# Designing a minibinder against GH26238p2

The target is GH26238p2 from Spirurina, a protein inferred by orthology to one in *D. melanogaster*.

Target sequence, possibly a single domain: MSTKEVLVNGDKVMFHHEFSYGTSAVRGTKRLTSSTVAYWEIHVTNSYLFGTSIMFGVGNAHAQCSWTHRFDNMLGCDKNSYGLSYFGDIFHNGININFCEPFTTASVVALLFNGPDATLSYFVDGIPLGVAFSNIDLSTTLYPMISRAGEFCSMATDKVGHRRTCD

Starting binder sequence: GVKFNWGGNKQPEVLEETDEFIFVRARQEVNKIDDESQREDAKKLMKTKVEAQLEGQGVDFEDIDVDLERDGKYVIFYIRIKLKKKQ

Modelled complex:
Amino acid sequence: MSTKEVLVNGDKVMFHHEFSYGTSAVRGTKRLTSSTVAYWEIHVTNSYLFGTSIMFGVGNAHAQCSWTHRFDNMLGCDKNSYGLSYFGDIFHNGININFCEPFTTASVVALLFNGPDATLSYFVDGIPLGVAFSNIDLSTTLYPMISRAGEFCSMATDKVGHRRTCD
Amino acid sequence: GVKFNWGGNKQPEVLEETDEFIFVRARQEVNKIDDESQREDAKKLMKTKVEAQLEGQGVDFEDIDVDLERDGKYVIFYIRIKLKKKQ
Repeated sequence: MSTKEVLVNGDKVMFHHEFSYGTSAVRGTKRLTSSTVAYWEIHVTNSYLFGTSIMFGVGNAHAQCSWTHRFDNMLGCDKNSYGLSYFGDIFHNGININFCEPFTTASVVALLFNGPDATLSYFVDGIPLGVAFSNIDLSTTLYPMISRAGEFCSMATDKVGHRRTCD
Repeated sequence: GVKFNWGGNKQPEVLEETDEFIFVRARQEVNKIDDESQREDAKKLMKTKVEAQLEGQGVDFEDIDVDLERDGKYVIFYIRIKLKKKQ
């Protein structure tokens, strides 16, 4: 999916190809259901996370992917998505709590979705941060998502939609 | 005693700890809670966080009850952990 604010080229995503006044998200194609166990990694180009918001998570087909004139945490803004910001807060249904320390220098953010357990867990540069969300609503299919507000950065997701079972 | 690790400088307060229960109070700045659905989801998020930290410390628990109240721009979480009896 490509827009003025998001350039997608293969498995690489560049947010805000031009300077942008808003928030954008990309939804991956891998279906995440109650029977899915999936692990995927988002590799941060230039090893810097900065700007108003950068989030990593999952969302259903109704999750919002574009806000014009709004710079904020998009994943988890309603019941359609779940997200972790690089400032360390997790979001769902417009509610946030602190989950971990900020990780502005991360090179790799990884997610583990466990459909049978209805959980989502995070790793930063190989360090497990633990389960962020449990009792995930799987009445609709979820998809991997990333979002960004503010100044552009590029992120490459090696093997977006590629899955590995957890040990 | 049981320790909880919140990000940043603000740590939760263990108000009481016995062989039967642990009572914790945690204050954090959160988005405004506008309705009951959001209130319930805030409790669920906090419950998940507490469960993960107890499991990481090898603490056997039977139940976790989370309640909250507003204090201006802060939410105060009250967390009651019922511990499993030792055999």

All structures and outcomes are computed rather than measured, with each effect drawn from a comparison of predicted interfaces.

## Around target residues 95 to 101

Is the binder's Lys49→Val + Arg70→Gln design predicted to enhance affinity, reduce it or be neutral? To enhance it. On the binder's helix, Lys49 lies against target Ile97 and hydrogen-bonds to the backbone of target Asn98, whereas Val49 rests on target Phe99. Binder Trp6 gains contact with target Asn98, and binder Gly8 loses its bond to target Glu101. A compact nonpolar side chain plausibly suits this hydrophobic patch, and position 70 makes no lasting target contact, but neither mutation is tested alone. Both enter the reference, the best design so far, on which each new design is built and against which it is judged.

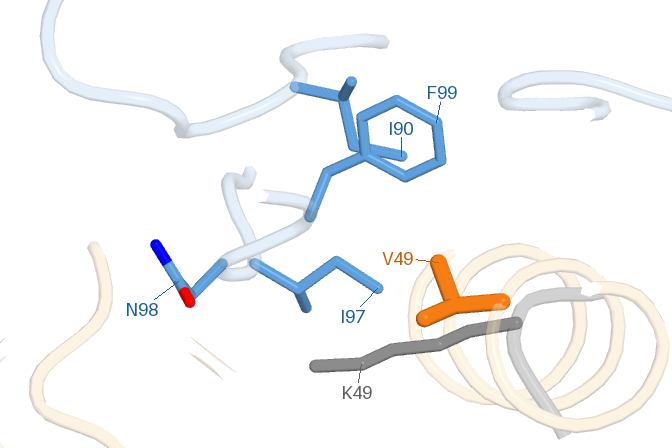
Lys49→Val near target Ile97, Asn98 and Phe99, with the old side chain gray, the new one orange and target residues blue. Dashes in these pictures mark polar contacts in a single prediction; the description keeps to bonds found in a majority of the models.

Does Gln28→Glu reduce the binder's predicted affinity? Yes, it reduces it. From the binder's second strand, Gln28 hydrogen-bonds to the backbone of target Asn98, while Glu28 only grazes that residue. Glutamate has a similar shape but lacks the amide's hydrogen-bond donor, which may explain the loss. The reference keeps Gln28.

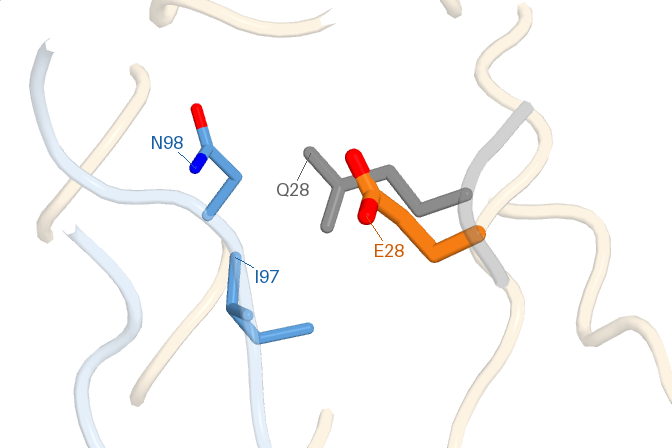
Gln28→Glu beside target Ile97 and Asn98.

Up, down or flat: where does Gly7→Ile + Ala42→Asp send predicted binding? Far down. In the reference, the backbone of binder Gly7 bonds to target Asn98, and binder Ala42 brushes target Ile95. The new design cannot be placed reliably on the target, so its contacts are unknown. The loop may need glycine's flexibility, or a charge on the helix may sit badly beside Ile95. Neither mutation is kept.

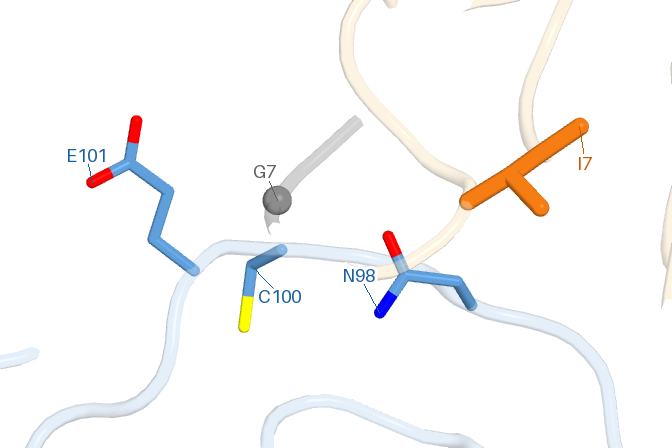
Gly7→Ile, laid onto the earlier design's pose, near target Asn98, Cys100 and Glu101.

Would Trp6→Phe be a gain or a loss for modelled binding? A gain. Either ring in this binder loop lies against target Asn98, but Phe6 adds a backbone-to-backbone hydrogen bond with target Phe99. Binder Gly8 regains its bond to target Glu101, binder Val30 reaches target Ile97, and binder Asn31 adds a bond to target Asn96, although binder Gly7 loses its bond to Asn98. The smaller ring may let the loop settle more snugly. Phe6 joins the reference.

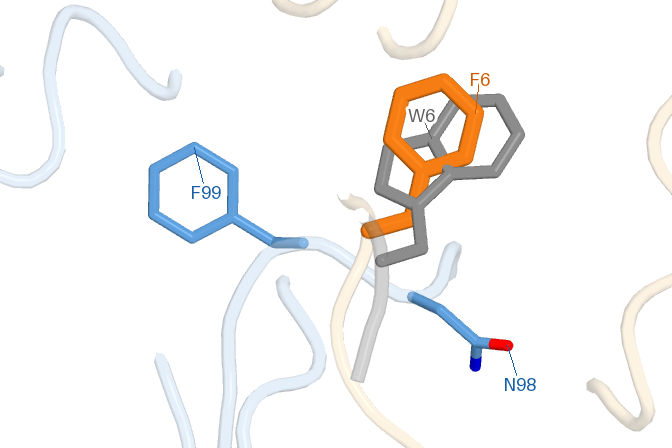
Trp6→Phe beside target Asn98 and Phe99.

Does Phe6→Ala represent an improvement in predicted binding? No, a regression. Ala6 only skims target Asn98 and Glu101, giving up the ring's packing and the backbone bond to target Phe99. Binder Gly8, Gln28 and Val30 also lose contacts. With phenylalanine ahead of both tryptophan and alanine, the site seems to favor a ring of moderate size, and Phe6 stays.

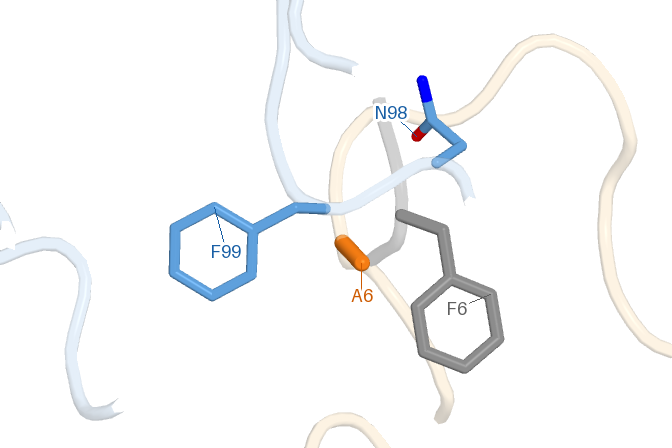
Phe6→Ala beside target Asn98 and Phe99.

## The binder's strands and helix face

Is the Ile81→Ala design expected to retain less affinity than the reference? Yes, it retains less. Neither residue at this position in the binder's fourth strand keeps contact with the target, yet binder Gly8, Val30 and Asn31 lose contacts with target Glu101, Ile97 and Asn96, respectively. Removing hydrophobic bulk may loosen the fold that positions those loops. Ile81 is retained.

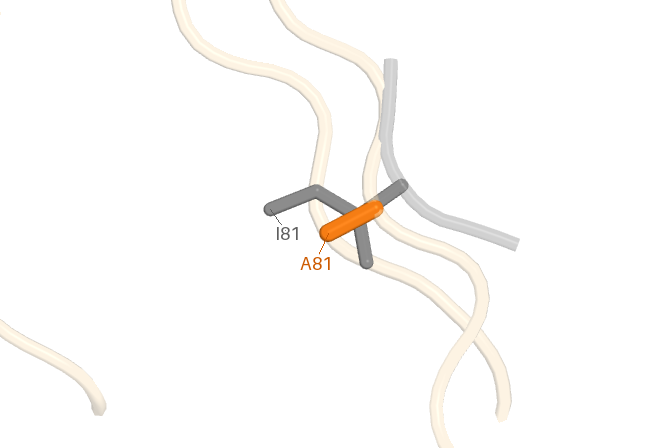
Ile81→Ala, with no target residue close enough to be drawn.

How should the predicted effect of Glu29→Tyr be categorised: affinity-enhancing, reducing or neutral? Affinity-reducing. Glu29, on the binder's second strand, has only a glancing contact with target Asn98, and the larger tyrosine merely brushes target Asp89 and Asn98. Meanwhile, the backbone bond between binder Phe6 and target Phe99 disappears. The ring appears to find no useful surface to cover, and the reference is unchanged.

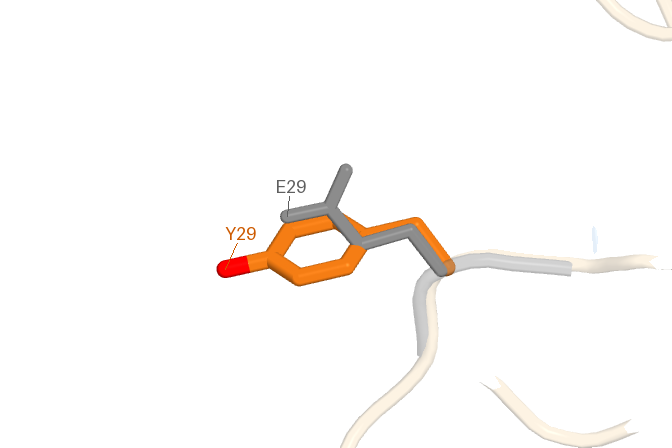
Glu29→Tyr, with no target residue near enough to appear.

Does Asp41→Thr + Phe77→Tyr reduce computed affinity? No, it raises it. On the binder's helix, Asp41 hydrogen-bonds to target Asn93 and leans on target Ile95. Thr41 preserves these contacts and also fits against target His92 and Asn93, plausibly because it offers a methyl group alongside its hydroxyl. On the binder's fourth strand, Tyr77 meets target Ile97 as Phe77 does. The visible change is at position 41, but the credit belongs to the pair, and both enter the reference.

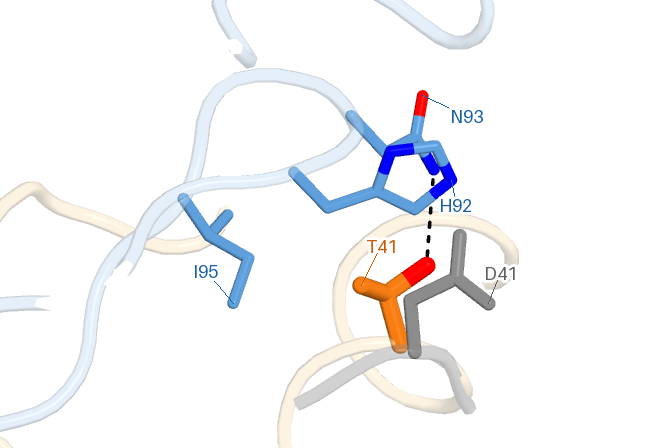
Asp41→Thr beside target His92, Asn93 and Ile95.

Is predicted binding up, down or flat with Lys44→Gln? Down. Lys44, on the binder's helix, has no persistent target partner, while Gln44 hydrogen-bonds to target Ser134 and Asn135. Other contacts form too, although binder Val30 leaves target Ile97. The contacts do not readily explain the decline. In general, exposed hydrogen bonds can add little because they replace bonds to water. Lys44 stays.

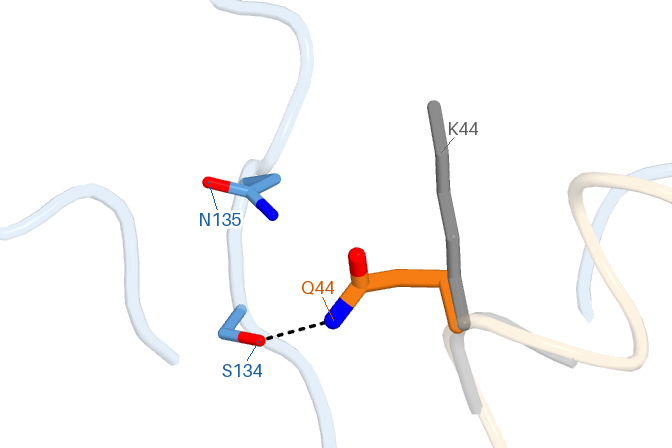
Lys44→Gln near target Ser134 and Asn135.

## The target's Asn96 strand and the binder's periphery

Would Val30→His be a predicted gain or loss for binding? A large loss. Val30, in a binder loop, nestles against target Asn96 and Ile97. His30 trades this for a hydrogen bond to the Asn96 backbone, and binder Phe6 and Gln28 lose their hold on target Asn98. The larger, more polar ring probably fits poorly enough to unsettle its neighbours. The reference keeps valine.

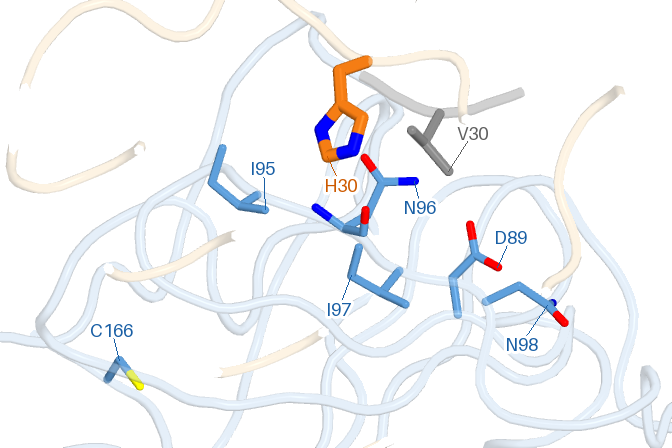
Val30→His among target Asp89, Ile95, Asn96, Ile97 and Asn98.

Does Asp63→Ser improve modelled binding? No, it is a step backward. Position 63, on the binder's third strand, has no stable target contact in either form. Binder Val30 loses target Ile97, while binder Gln28, Asn31 and Ile33 pick up contacts with target Ile97, Gly94 and Ile95, respectively. These mixed changes offer no clear cause, and the mutation is dropped.

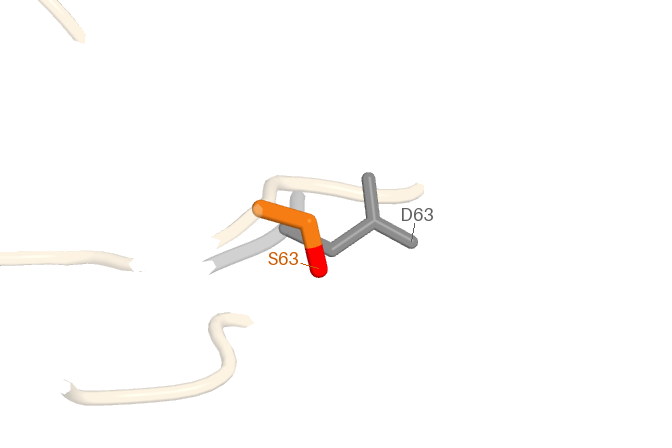
Asp63→Ser, with no target residue within drawing range.

Is the Gln28→Ile + Lys32→Val design predicted to hold less affinity than the reference? Yes, it holds less. Ile28 gives up glutamine's hydrogen bond and packing at target Asn98, and Val32, in the following loop, loses lysine's faint contact with target Ile95. The binder shifts on the target, and its Phe6 and Val30 lose their packing. The missing amide is a likely factor, as with Glu28, though the mutations are not separated. Neither is carried forward.

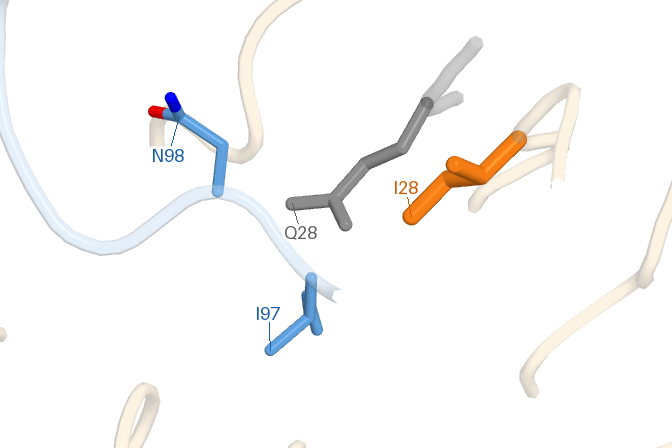
Gln28→Ile beside target Ile97 and Asn98.

Enhancing, reducing or neutral: what is the effect of Lys10→Arg + Gln28→Asn on computed affinity? Strongly reducing. Binder loop position 10 has no regular target partner either way. Asn28 keeps an amide but is one carbon shorter, and it bonds to the target backbone at Asn96 instead of Asn98. Binder Asn31 loses its backbone bond and packing with target Asn96, and binder Val30 loses target Ile97. Reach may therefore matter as well as chemistry at position 28, although Arg10 could contribute. The reference stands.

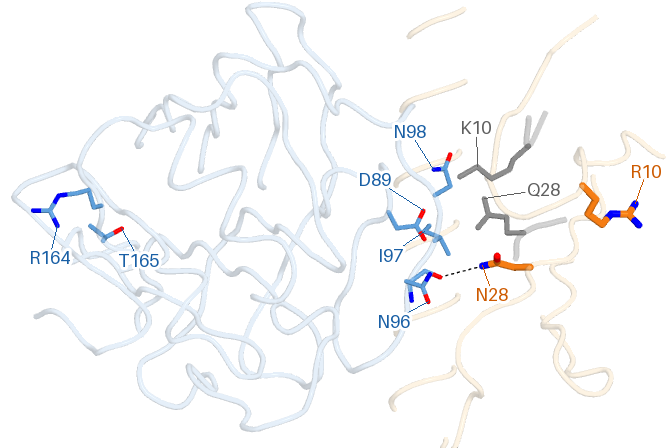
Lys10→Arg + Gln28→Asn, with target residues including Asn96, Ile97, Asn98 and Arg164.

Does Val30→His + Lys44→Gln lower predicted affinity? Yes, it lowers it. His30 again swaps valine's packing for a bond to the backbone of target Asn96, and binder Phe6 and Gln28 again let go of target Asn98. Gln44, unlike lysine, bonds to and rests against target Asn135. The decline is milder than with His30 alone, so Gln44 may compensate in part, despite being unfavorable by itself. Both are set aside.

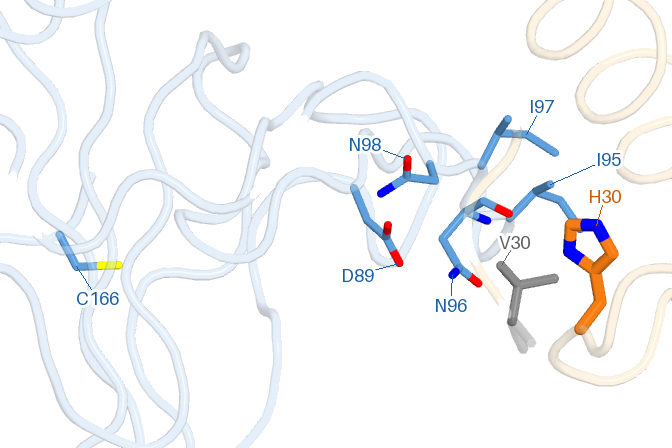
Val30→His from the paired design, near target Asn96, Ile97 and Asn98.

Does Gly7→Glu + Val49→Ile move modelled binding up or down, or leave it flat? Sharply down. Binder Gly7 only skirts target Cys100 and Glu101, whereas Glu7 bonds to target Asn98 through both backbone and side chain. Binder Phe6 and Gln28 stop packing against that residue, and binder Val30 leaves target Ile97. Ile49 meets target Ile97 and Phe99 just as valine does. Both designs replacing Gly7 fare badly, suggesting that the loop favors glycine, but each carries another mutation. Gly7 and Val49 stay.

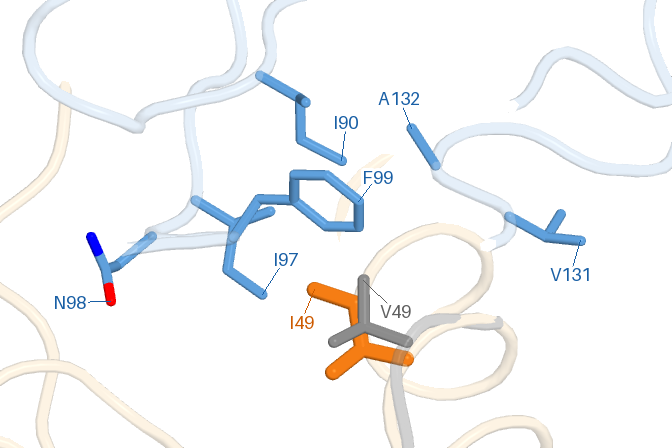
Val49→Ile among target Ile90, Ile97, Phe99 and Val131.

Would Asn31→Phe + Ser37→Thr bring a gain or a loss in predicted binding? A large loss. Binder loop residue Asn31 holds target Asn96 through packing and hydrogen bonds, while Phe31 makes only light contact with target Gly94 and Asn96. On the helix, Thr37 keeps serine's bond to target Asn93, adds a backbone bond there and reaches target Lys79. However, binder Val30 loses its packing, and binder Thr48 no longer lies against target Ser134. Losing the polar match with Asn96 seems the likelier cause, though it is not isolated. Neither mutation is kept.

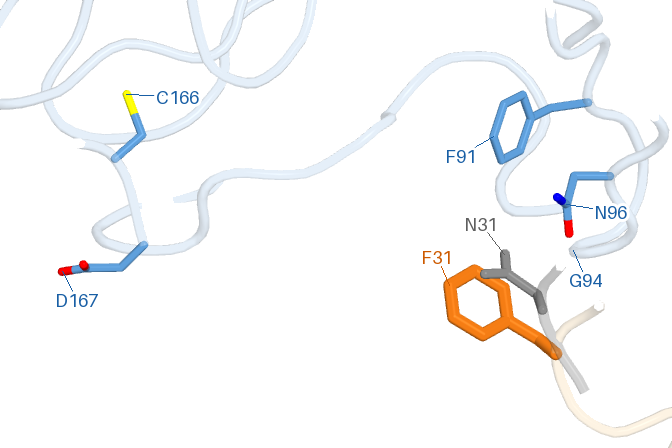
Asn31→Phe near target Phe91, Gly94 and Asn96.

## The whole interface

The best design overall is Trp6→Phe + Asp41→Thr + Lys49→Val + Arg70→Gln + Phe77→Tyr. It is predicted to bind far better than the starting binder, and its interface is modelled with confidence.

Final binder sequence: GVKFNFGGNKQPEVLEETDEFIFVRARQEVNKIDDESQRETAKKLMKTVVEAQLEGQGVDFEDIDVDLEQDGKYVIYYIRIKLKKKQ

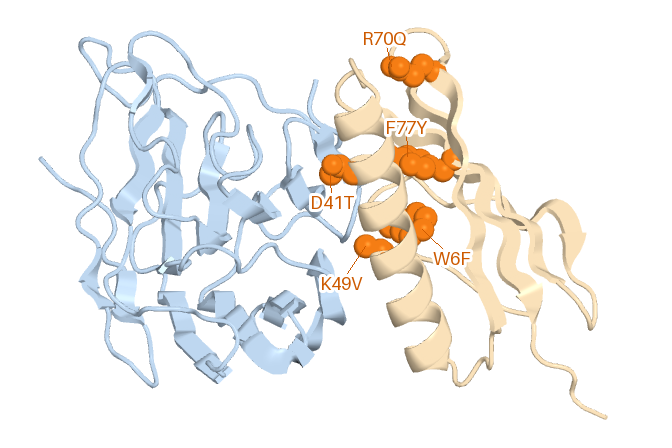
The final complex, with the target pale blue, the binder pale orange and side chains that differ from the start as orange spheres.

The predictions favor a binder that matches the alternating chemistry of the target strand from Ile95 to Asn98. Target Ile97 takes nonpolar or aromatic cover from binder Val30, Leu45, Met46, Val49 and Tyr77, with Leu45 also reaching target Phe133 and Val49 reaching target Phe99. The flanking asparagines favor amides: binder Asn31 at target Asn96, and binder Gln28, with its longer reach, at the backbone of target Asn98. A moderate ring, binder Phe6, lies against Asn98 as well.

Around this centre, the predictions favor small or polar residues. Binder Ser37, Gln38 and Thr41 bond to target Asn93, binder Thr48 to target Ser134, and the backbone of binder Gly8 to target Glu101.

The predictions disfavor alanine at binder position 6, histidine at 30 and glutamate at 28. Paired mutations also caution against other replacements of Gln28 and against changing Gly7 or Asn31. Binder Glu29, Lys44, Asp63 and Ile81 outperform their tested substitutes despite little or no target contact. Above all, the predictions favor preserving the fit around target Asn96, Ile97 and Asn98 over adding hydrogen bonds at its expense.